Mutating a minibinder against a HigA family antidote protein

The starting design is a 78-residue minibinder with three helices, modelled with its first helix lying across the target, an addiction module antidote protein of the HigA family from Paracoccaceae. The target sequence may represent just one domain of that protein.

Target: MLQTLNSPTITEALDPVHPGEVLAEEFLAPKGLSAAALARHIGVPANRVSEIVAGRRAITGDTALRLAAAFGTSAEFWMGLQMRWELAVAARRGVGEVGPL

Starting design: SEALRRLRRLVYVFALFIDSGAKSVSKDVLDELMEDMIEVAEEVKKEEESGDEEGKEIIEELLEIVHEIIKELKELRQ

Predicted starting complex, target first:
Amino acid sequence: MLQTLNSPTITEALDPVHPGEVLAEEFLAPKGLSAAALARHIGVPANRVSEIVAGRRAITGDTALRLAAAFGTSAEFWMGLQMRWELAVAARRGVGEVGPL
Amino acid sequence: SEALRRLRRLVYVFALFIDSGAKSVSKDVLDELMEDMIEVAEEVKKEEESGDEEGKEIIEELLEIVHEIIKELKELRQ
């Protein structure tokens, strides 16, 4: 059943979501947390979290591990969001003609 | 609509939770996100009843997916 979420029909209906939007809207906002407060809690510079929330900075493995610890998710959750975002952006831009080896 | 956009985002998020095995997800986080998704799905359903006919088929398909996600998450919550 959930394998159908990867089908072309469902993927076409769902806009890709930057992981910063997920962090801001589904994790920070419900708890009333600012980006600065989260940055202090996980031990990173304040601008790292604020830039991720704004969609200007990627989540790295280091940040994913820290977010996982803070919010009770896996690190793979955050990296998966980042991976799908990067693939969606790259696919929309296109990569030209690349055939198999 | 904002409710539809949020519902699509939550469906996207839960698809990734389930693909990643969901075993390392806190019960509290899962409960909060599931409650949010149920609430937003109810809002989208009300908008469908009062809105235009465009997108109804897509909304109905999305609500089907939401139902199946909730069912699987309830089994994982045990």

At one end of helix 1, the binder's Arg6 forms a salt bridge with the target's Glu26, and Arg9 pairs with both Glu21 and Glu26, while the binder's Leu10 rests against that same Glu26. The middle of the helix is greasier: Tyr12 lies on the target's Leu14 and Val17, Val13 on Val22 and Phe77, Leu16 on Leu81 and Arg84, and Phe17 on Phe77. The binder's Asp19 then pairs with the target's Arg84.

In the following loop, the binder's Ser26 makes a backbone hydrogen bond with the target's Gly72. Helix 2 brings Val29 against that glycine and puts Asp36 near the like charge of the target's Glu26, and Ile65 of helix 3 touches the target's Leu5 and Ile10.

All the structures and binding effects here are computed rather than measured, and they may be mistaken. Each step makes a mutation in the best design so far, the incumbent, and is judged against it.

1. The E57A variant is built from the incumbent, here the starting design, and is predicted to bind neither more strongly nor more weakly. The binder's Glu57, on helix 3, has no lasting contact with the target, and neither does the alanine. Removing a charge away from the interface apparently matters little, and the incumbent stays.

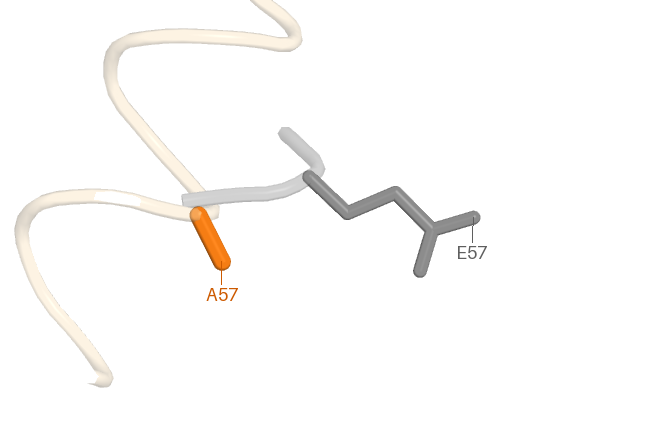
E57A, with no target residue near enough to draw; in the close-ups the old side chain is gray, the new one orange and target residues blue. Throughout, dashed lines are the polar contacts of just the one model drawn; some don't hold up in repeat predictions, and the text doesn't count them.

2. The F17W variant's modelled grip on the target is no tighter or looser than before. The binder's Phe17 lies against the target's Phe77, whereas the bulkier tryptophan finds no consistent partner. One might expect a cost for losing an aromatic contact, so this one may contribute only modestly. Phe17 is retained.

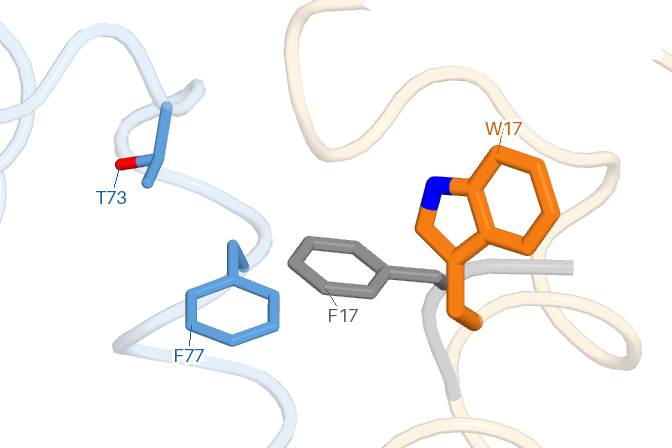
F17W beside the target's Thr73 and Phe77.

3. The predicted effect of L10H on binding is unfavorable. The binder's Leu10 sits against the target's Glu26, and with histidine there the complex can no longer be modelled with confidence, so there are no new contacts to trust. A flat, polar ring may be a poor substitute for leucine's shape against the glutamate. The leucine stays.

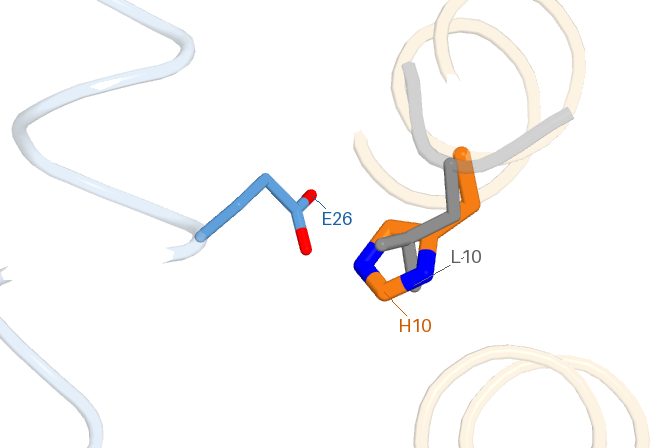
L10H next to the target's Glu26.

4. The computed affinity with S24A is about equal to the incumbent's. Ser24, in the binder's loop, only grazes the target's Thr73 and Ser74. The alanine makes a main-chain hydrogen bond with Ser74 and leans on Phe77. These extra contacts bring no evident gain, and the mutation is not carried forward.

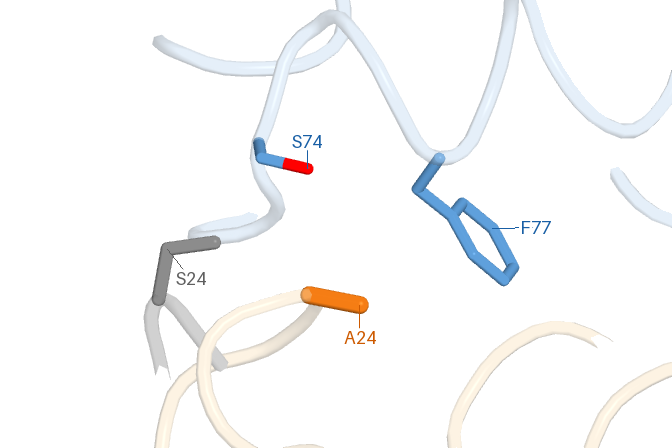
S24A with the target's Ser74 and Phe77, the old binder superimposed on the new pose.

5. The R5H variant comes out as neither a stronger nor a weaker binder in the prediction. Arg5, near the start of the binder's helix 1, hardly reaches the target's Glu21, while histidine hydrogen bonds to it. Trading a loosely engaged positive charge for a hydrogen bond seems to be an even exchange, and the incumbent is unchanged.

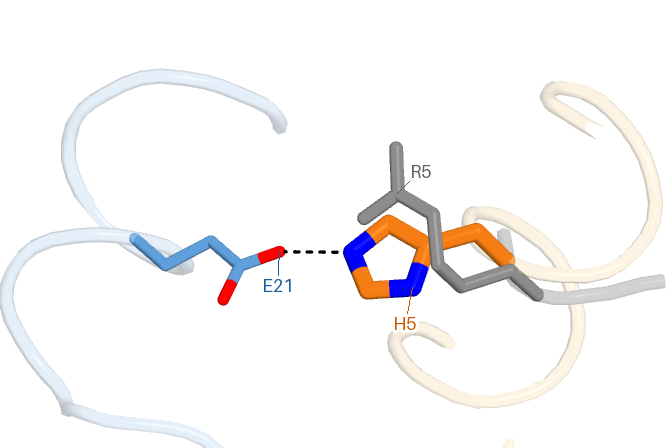
R5H and the target's Glu21.

6. With R6W, the predicted grip is looser than before. The mutation removes the salt bridge from the binder's Arg6 to the target's Glu26, and the tryptophan variant has no reliable placement on the target. Either the missing charge or the added bulk could be responsible. Arg6 is kept.

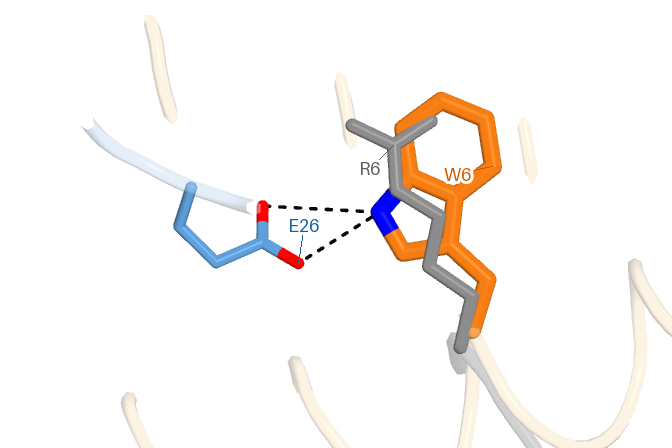
R6W alongside the target's Glu26.

7. S24Y has essentially no computed effect on binding. Where the binder's serine only skims the surface, tyrosine hydrogen bonds with the target's Ser74 through the backbone and lies against Glu76 and Phe77. A small and a large replacement have now both added contacts without benefit, which suggests that this loop position is tolerant but has little to offer. Ser24 remains.

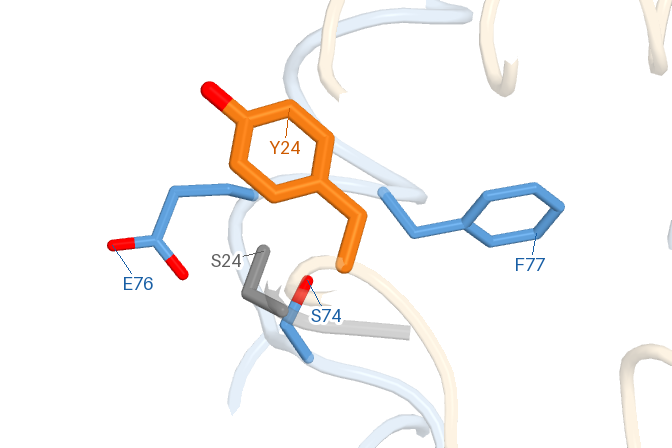
S24Y with the target's Ser74, Glu76 and Phe77, the old binder overlaid on the new pose.

8. The affinity predicted for R6V trails the incumbent's. Again the binder loses its Arg6 salt bridge to the target's Glu26, and again no confident arrangement of the complex emerges. Since a small side chain fares like a large one, the likeliest common cause is the loss of a long, positively charged partner for the glutamate. The arginine stays.

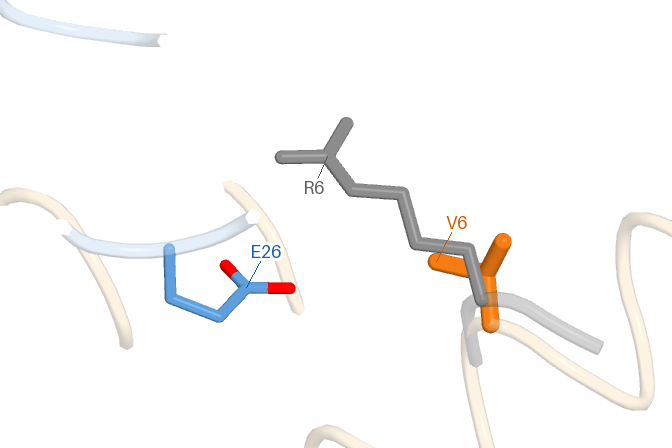
R6V facing the target's Glu26.

9. The R8Y variant is predicted to be much the stronger binder. Arg8 of helix 1 scarcely touches the target's Leu14, but tyrosine settles against Ile10, Leu14 and Val17, a hydrophobic patch that plausibly suits a broad ring better than a charged group. The whole binder shifts as well. Its Arg5 now hydrogen bonds to the backbone of the target's Asp15 and Pro16, and its Val11 meets the target's Leu5, while Arg9 comes off the target's Val17 and Leu16 off Arg84. The gain may come from this reseating as well as from the ring itself. R8Y becomes the incumbent.

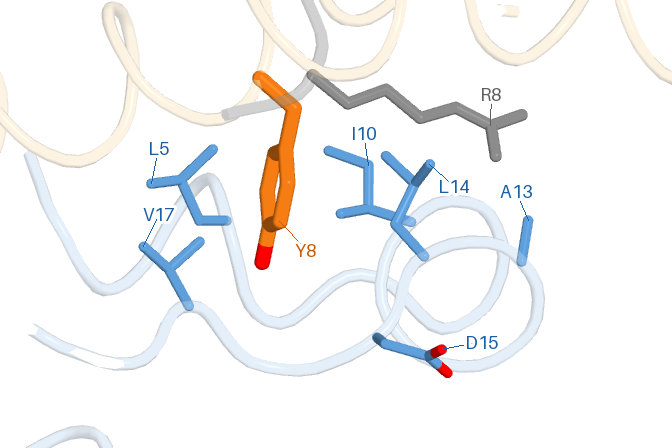
R8Y among the target's Leu5, Ile10, Ala13, Leu14, Asp15 and Val17.

10. The L16I variant's expected grip is about the same as before. In the new pose, the binder's Leu16 covers the target's Phe77, Gly80 and Leu81. Isoleucine keeps Phe77 and Leu81 and exchanges Gly80 for Leu2 and Arg84. Elsewhere, the binder's Leu4 picks up the target's Leu14, while Tyr12 loses the target's Leu2 and Asp19 loses Met1. This hydrophobic site seems to accept either isomer, and the incumbent keeps its leucine.

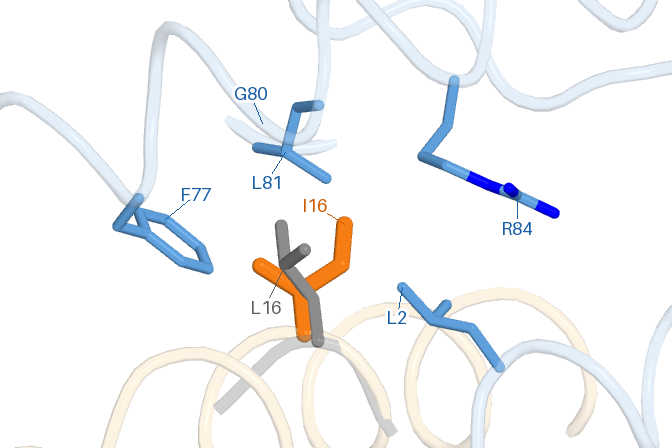
L16I with the target's Leu2, Phe77, Gly80, Leu81 and Arg84.

11. The predicted effect of V25Q on binding is favorable. Val25, in the binder's loop, makes only glancing contact with the target's Gly72. Glutamine is longer and ends in an amide, and it hydrogen bonds to both the backbone and the side chain of the target's Ser74. Those bonds probably help fasten the loop, although the results at position 24 show that contact with Ser74 is not always enough. V25Q joins R8Y in the incumbent.

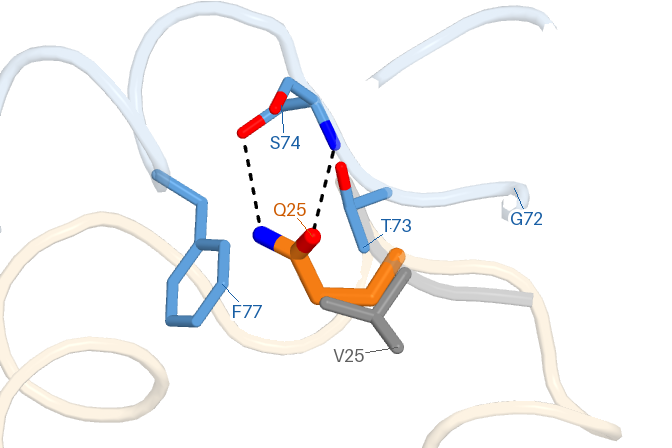
V25Q near the target's Gly72, Thr73, Ser74 and Phe77.

12. The modelled affinity with E72K matches the incumbent's. The binder's Glu72, late in helix 3, just brushes the target's Met1, and the lysine keeps no regular contact at all. A charge reversal that passes unnoticed is what one expects at the fringe of an interface. It is not adopted.

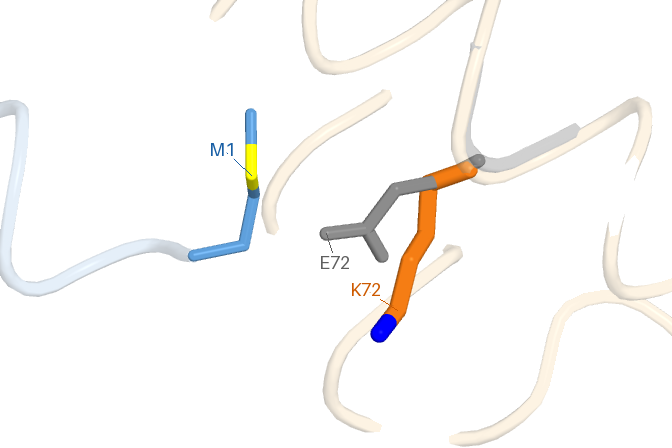
E72K and the target's Met1.

13. Made from the incumbent, the Y8I variant is the weaker binder by prediction. Of the target's Ile10, Leu14 and Val17, all covered by the binder's Tyr8, isoleucine reaches only Leu14. The binder also loses the hydrogen bonds from Arg5 to the target's Asp15 and Pro16 backbone, and the contact between Val11 and the target's Leu5. New contacts from its Arg9, Ala15 and Leu33, to the target's Val17, Leu5 and Phe27 respectively, do not make up the difference. Hydrophobicity alone thus seems insufficient, and the ring's reach and breadth probably matter. Tyr8 stays.

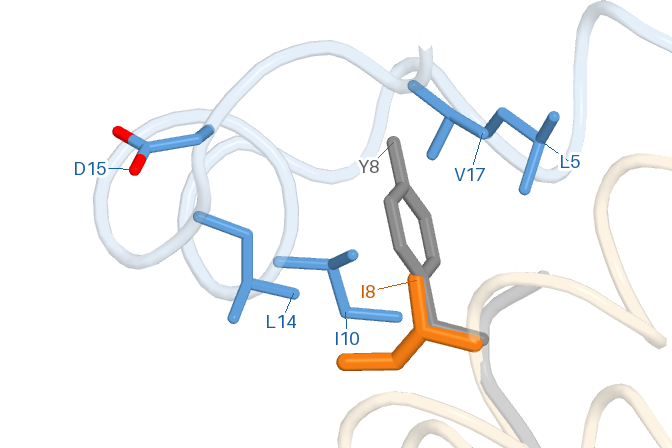
Y8I with the target's Leu5, Ile10, Leu14, Asp15 and Val17.

14. With I18L, the computed grip is neither tighter nor looser. The binder's Ile18, on helix 1, touches the target's Met1, and leucine does the same. Moving the branch point of the side chain appears immaterial to this contact, and the incumbent stands.

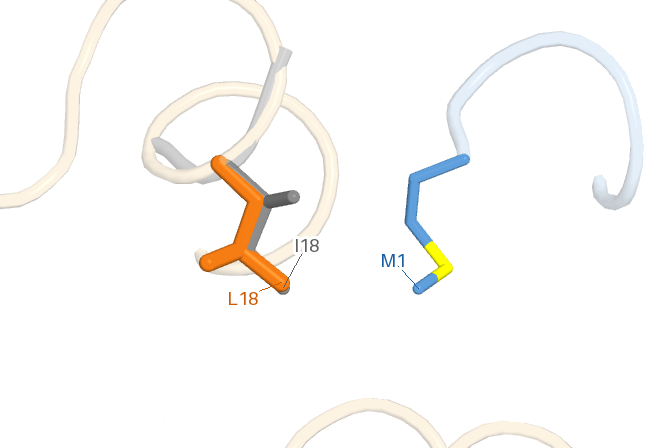
I18L against the target's Met1.

15. E57Y is predicted to be neutral for binding. In the current incumbent the binder's Glu57 does rest on the target's Thr9, and the tyrosine makes only marginal contact with it. Together with the earlier alanine, this suggests that position 57 contributes little, and that an aromatic ring needs a suitable surface to be useful. Glu57 is retained.

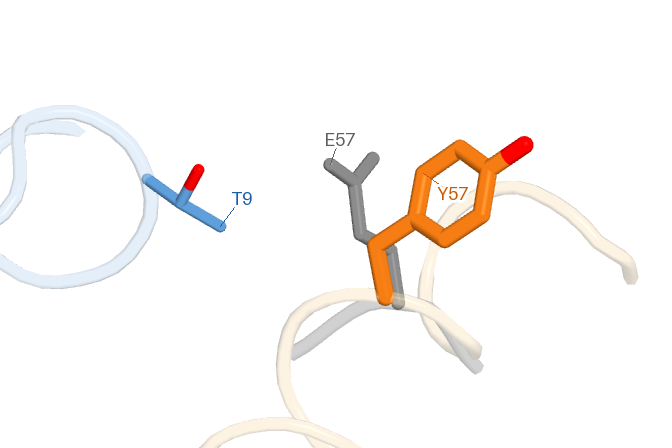
E57Y beside the target's Thr9.

16. The expected affinity with L10M falls short of the incumbent's. Methionine lies against the target's Glu26 just as the binder's Leu10 does, so the contacts do not explain the drop. With histidine also unfavorable, leucine's compact, branched shape may be what this position needs. It stays in place.

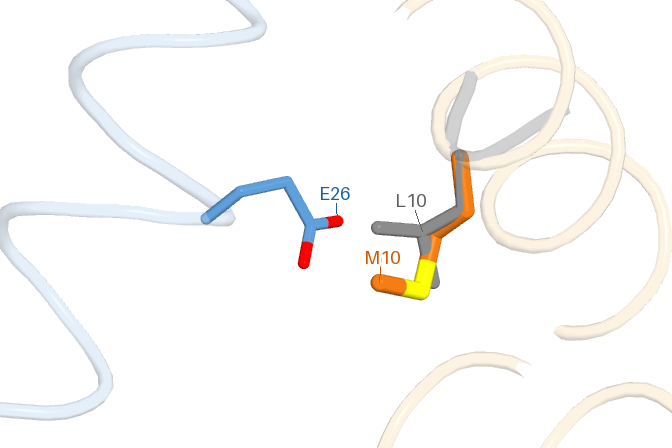
L10M against the target's Glu26.

17. The R5Y variant is modelled as a far stronger binder than the incumbent. By now the binder's Arg5 has a salt bridge to the target's Glu21, plus its hydrogen bonds to the Asp15 and Pro16 backbone. Tyrosine gives these up, and instead both hydrogen bonds to Glu21 and packs against it. The pose moves again: the binder's Tyr8 gains a hydrogen bond to the target's Asp15 backbone but leaves Ile10, Arg9 trades the target's Val22 for Val17, Tyr12 gains the target's Leu14, and Val11 leaves Leu5. Histidine also bonded to Glu21, without benefit, so the added packing and the reseated helix are likelier explanations, though histidine was tried before Tyr8 and Gln25 were present. R5Y is carried into the incumbent.

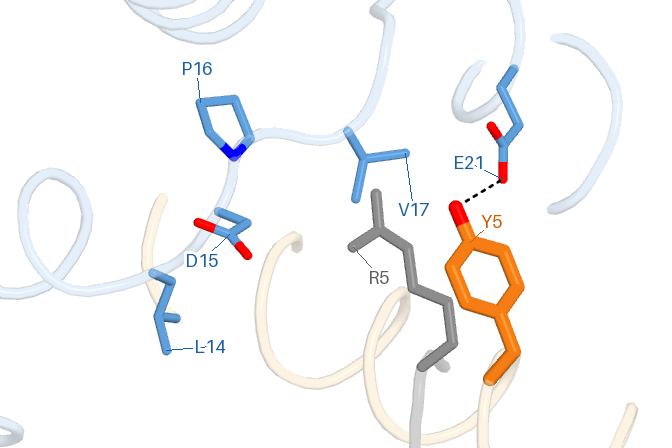
R5Y with the target's Leu14, Asp15, Pro16, Val17 and Glu21.

18. The S26K variant's predicted grip is looser than before. The binder's Ser26 sits on the target's Gly72 and bonds to its backbone through both main chain and side chain. Lysine keeps the packing and the main-chain bond but loses the side-chain one, and farther off the binder's Glu68 loses touch with the target's Leu5. A short hydroxyl seems better placed than a long, flexible amine to hold this stretch of backbone. Ser26 is kept.

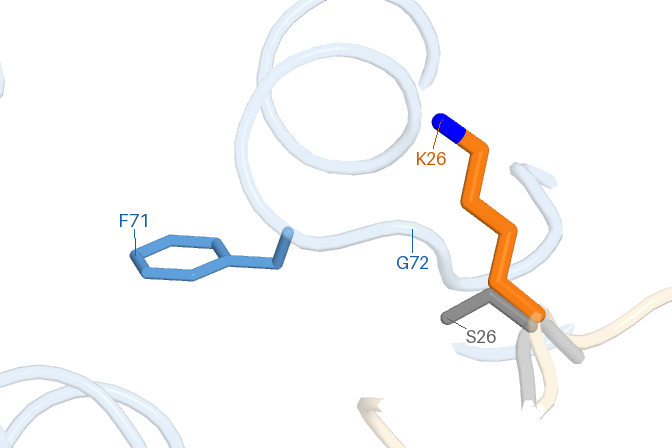
S26K next to the target's Phe71 and Gly72.

The best design overall is R5Y+R8Y+V25Q. It is predicted to bind far more strongly than the starting design, and its interface is modelled with confidence.

Final design: SEALYRLYRLVYVFALFIDSGAKSQSKDVLDELMEDMIEVAEEVKKEEESGDEEGKEIIEELLEIVHEIIKELKELRQ

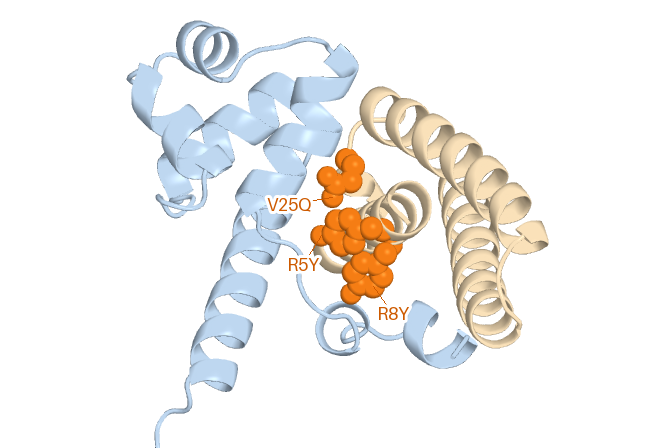
The whole final complex, with the target pale blue, the binder pale orange and the side chains that differ from the start as orange spheres.

For this target, the predictions favor a helix that meets the acidic patch with arginines and the neighboring hydrophobic surface with aromatic rings. Binder position 6 wants arginine for the target's Glu26, with leucine beside it at position 10, while Arg9, never varied, pairs with the target's Glu21 and Glu26. The largest predicted gains come from tyrosine at position 5, against the target's Glu21, and at position 8, over Leu14, Asp15 and Val17. The binder's Tyr12, Val13, Leu16 and Phe17 continue the nonpolar face toward the target's Phe77 and Leu81, with some latitude at 16 and 17. In the loop, the models prefer polar side chains that reach the target's backbone: glutamine at 25 for Ser74, and serine at 26 for Gly72.

They disfavor tryptophan or valine at binder position 6, histidine or methionine at 10, isoleucine in place of the ring at 8, and lysine at 26. The mutations tried at 18, 24, 57 and 72 leave predicted binding about where it was, even where they add contacts.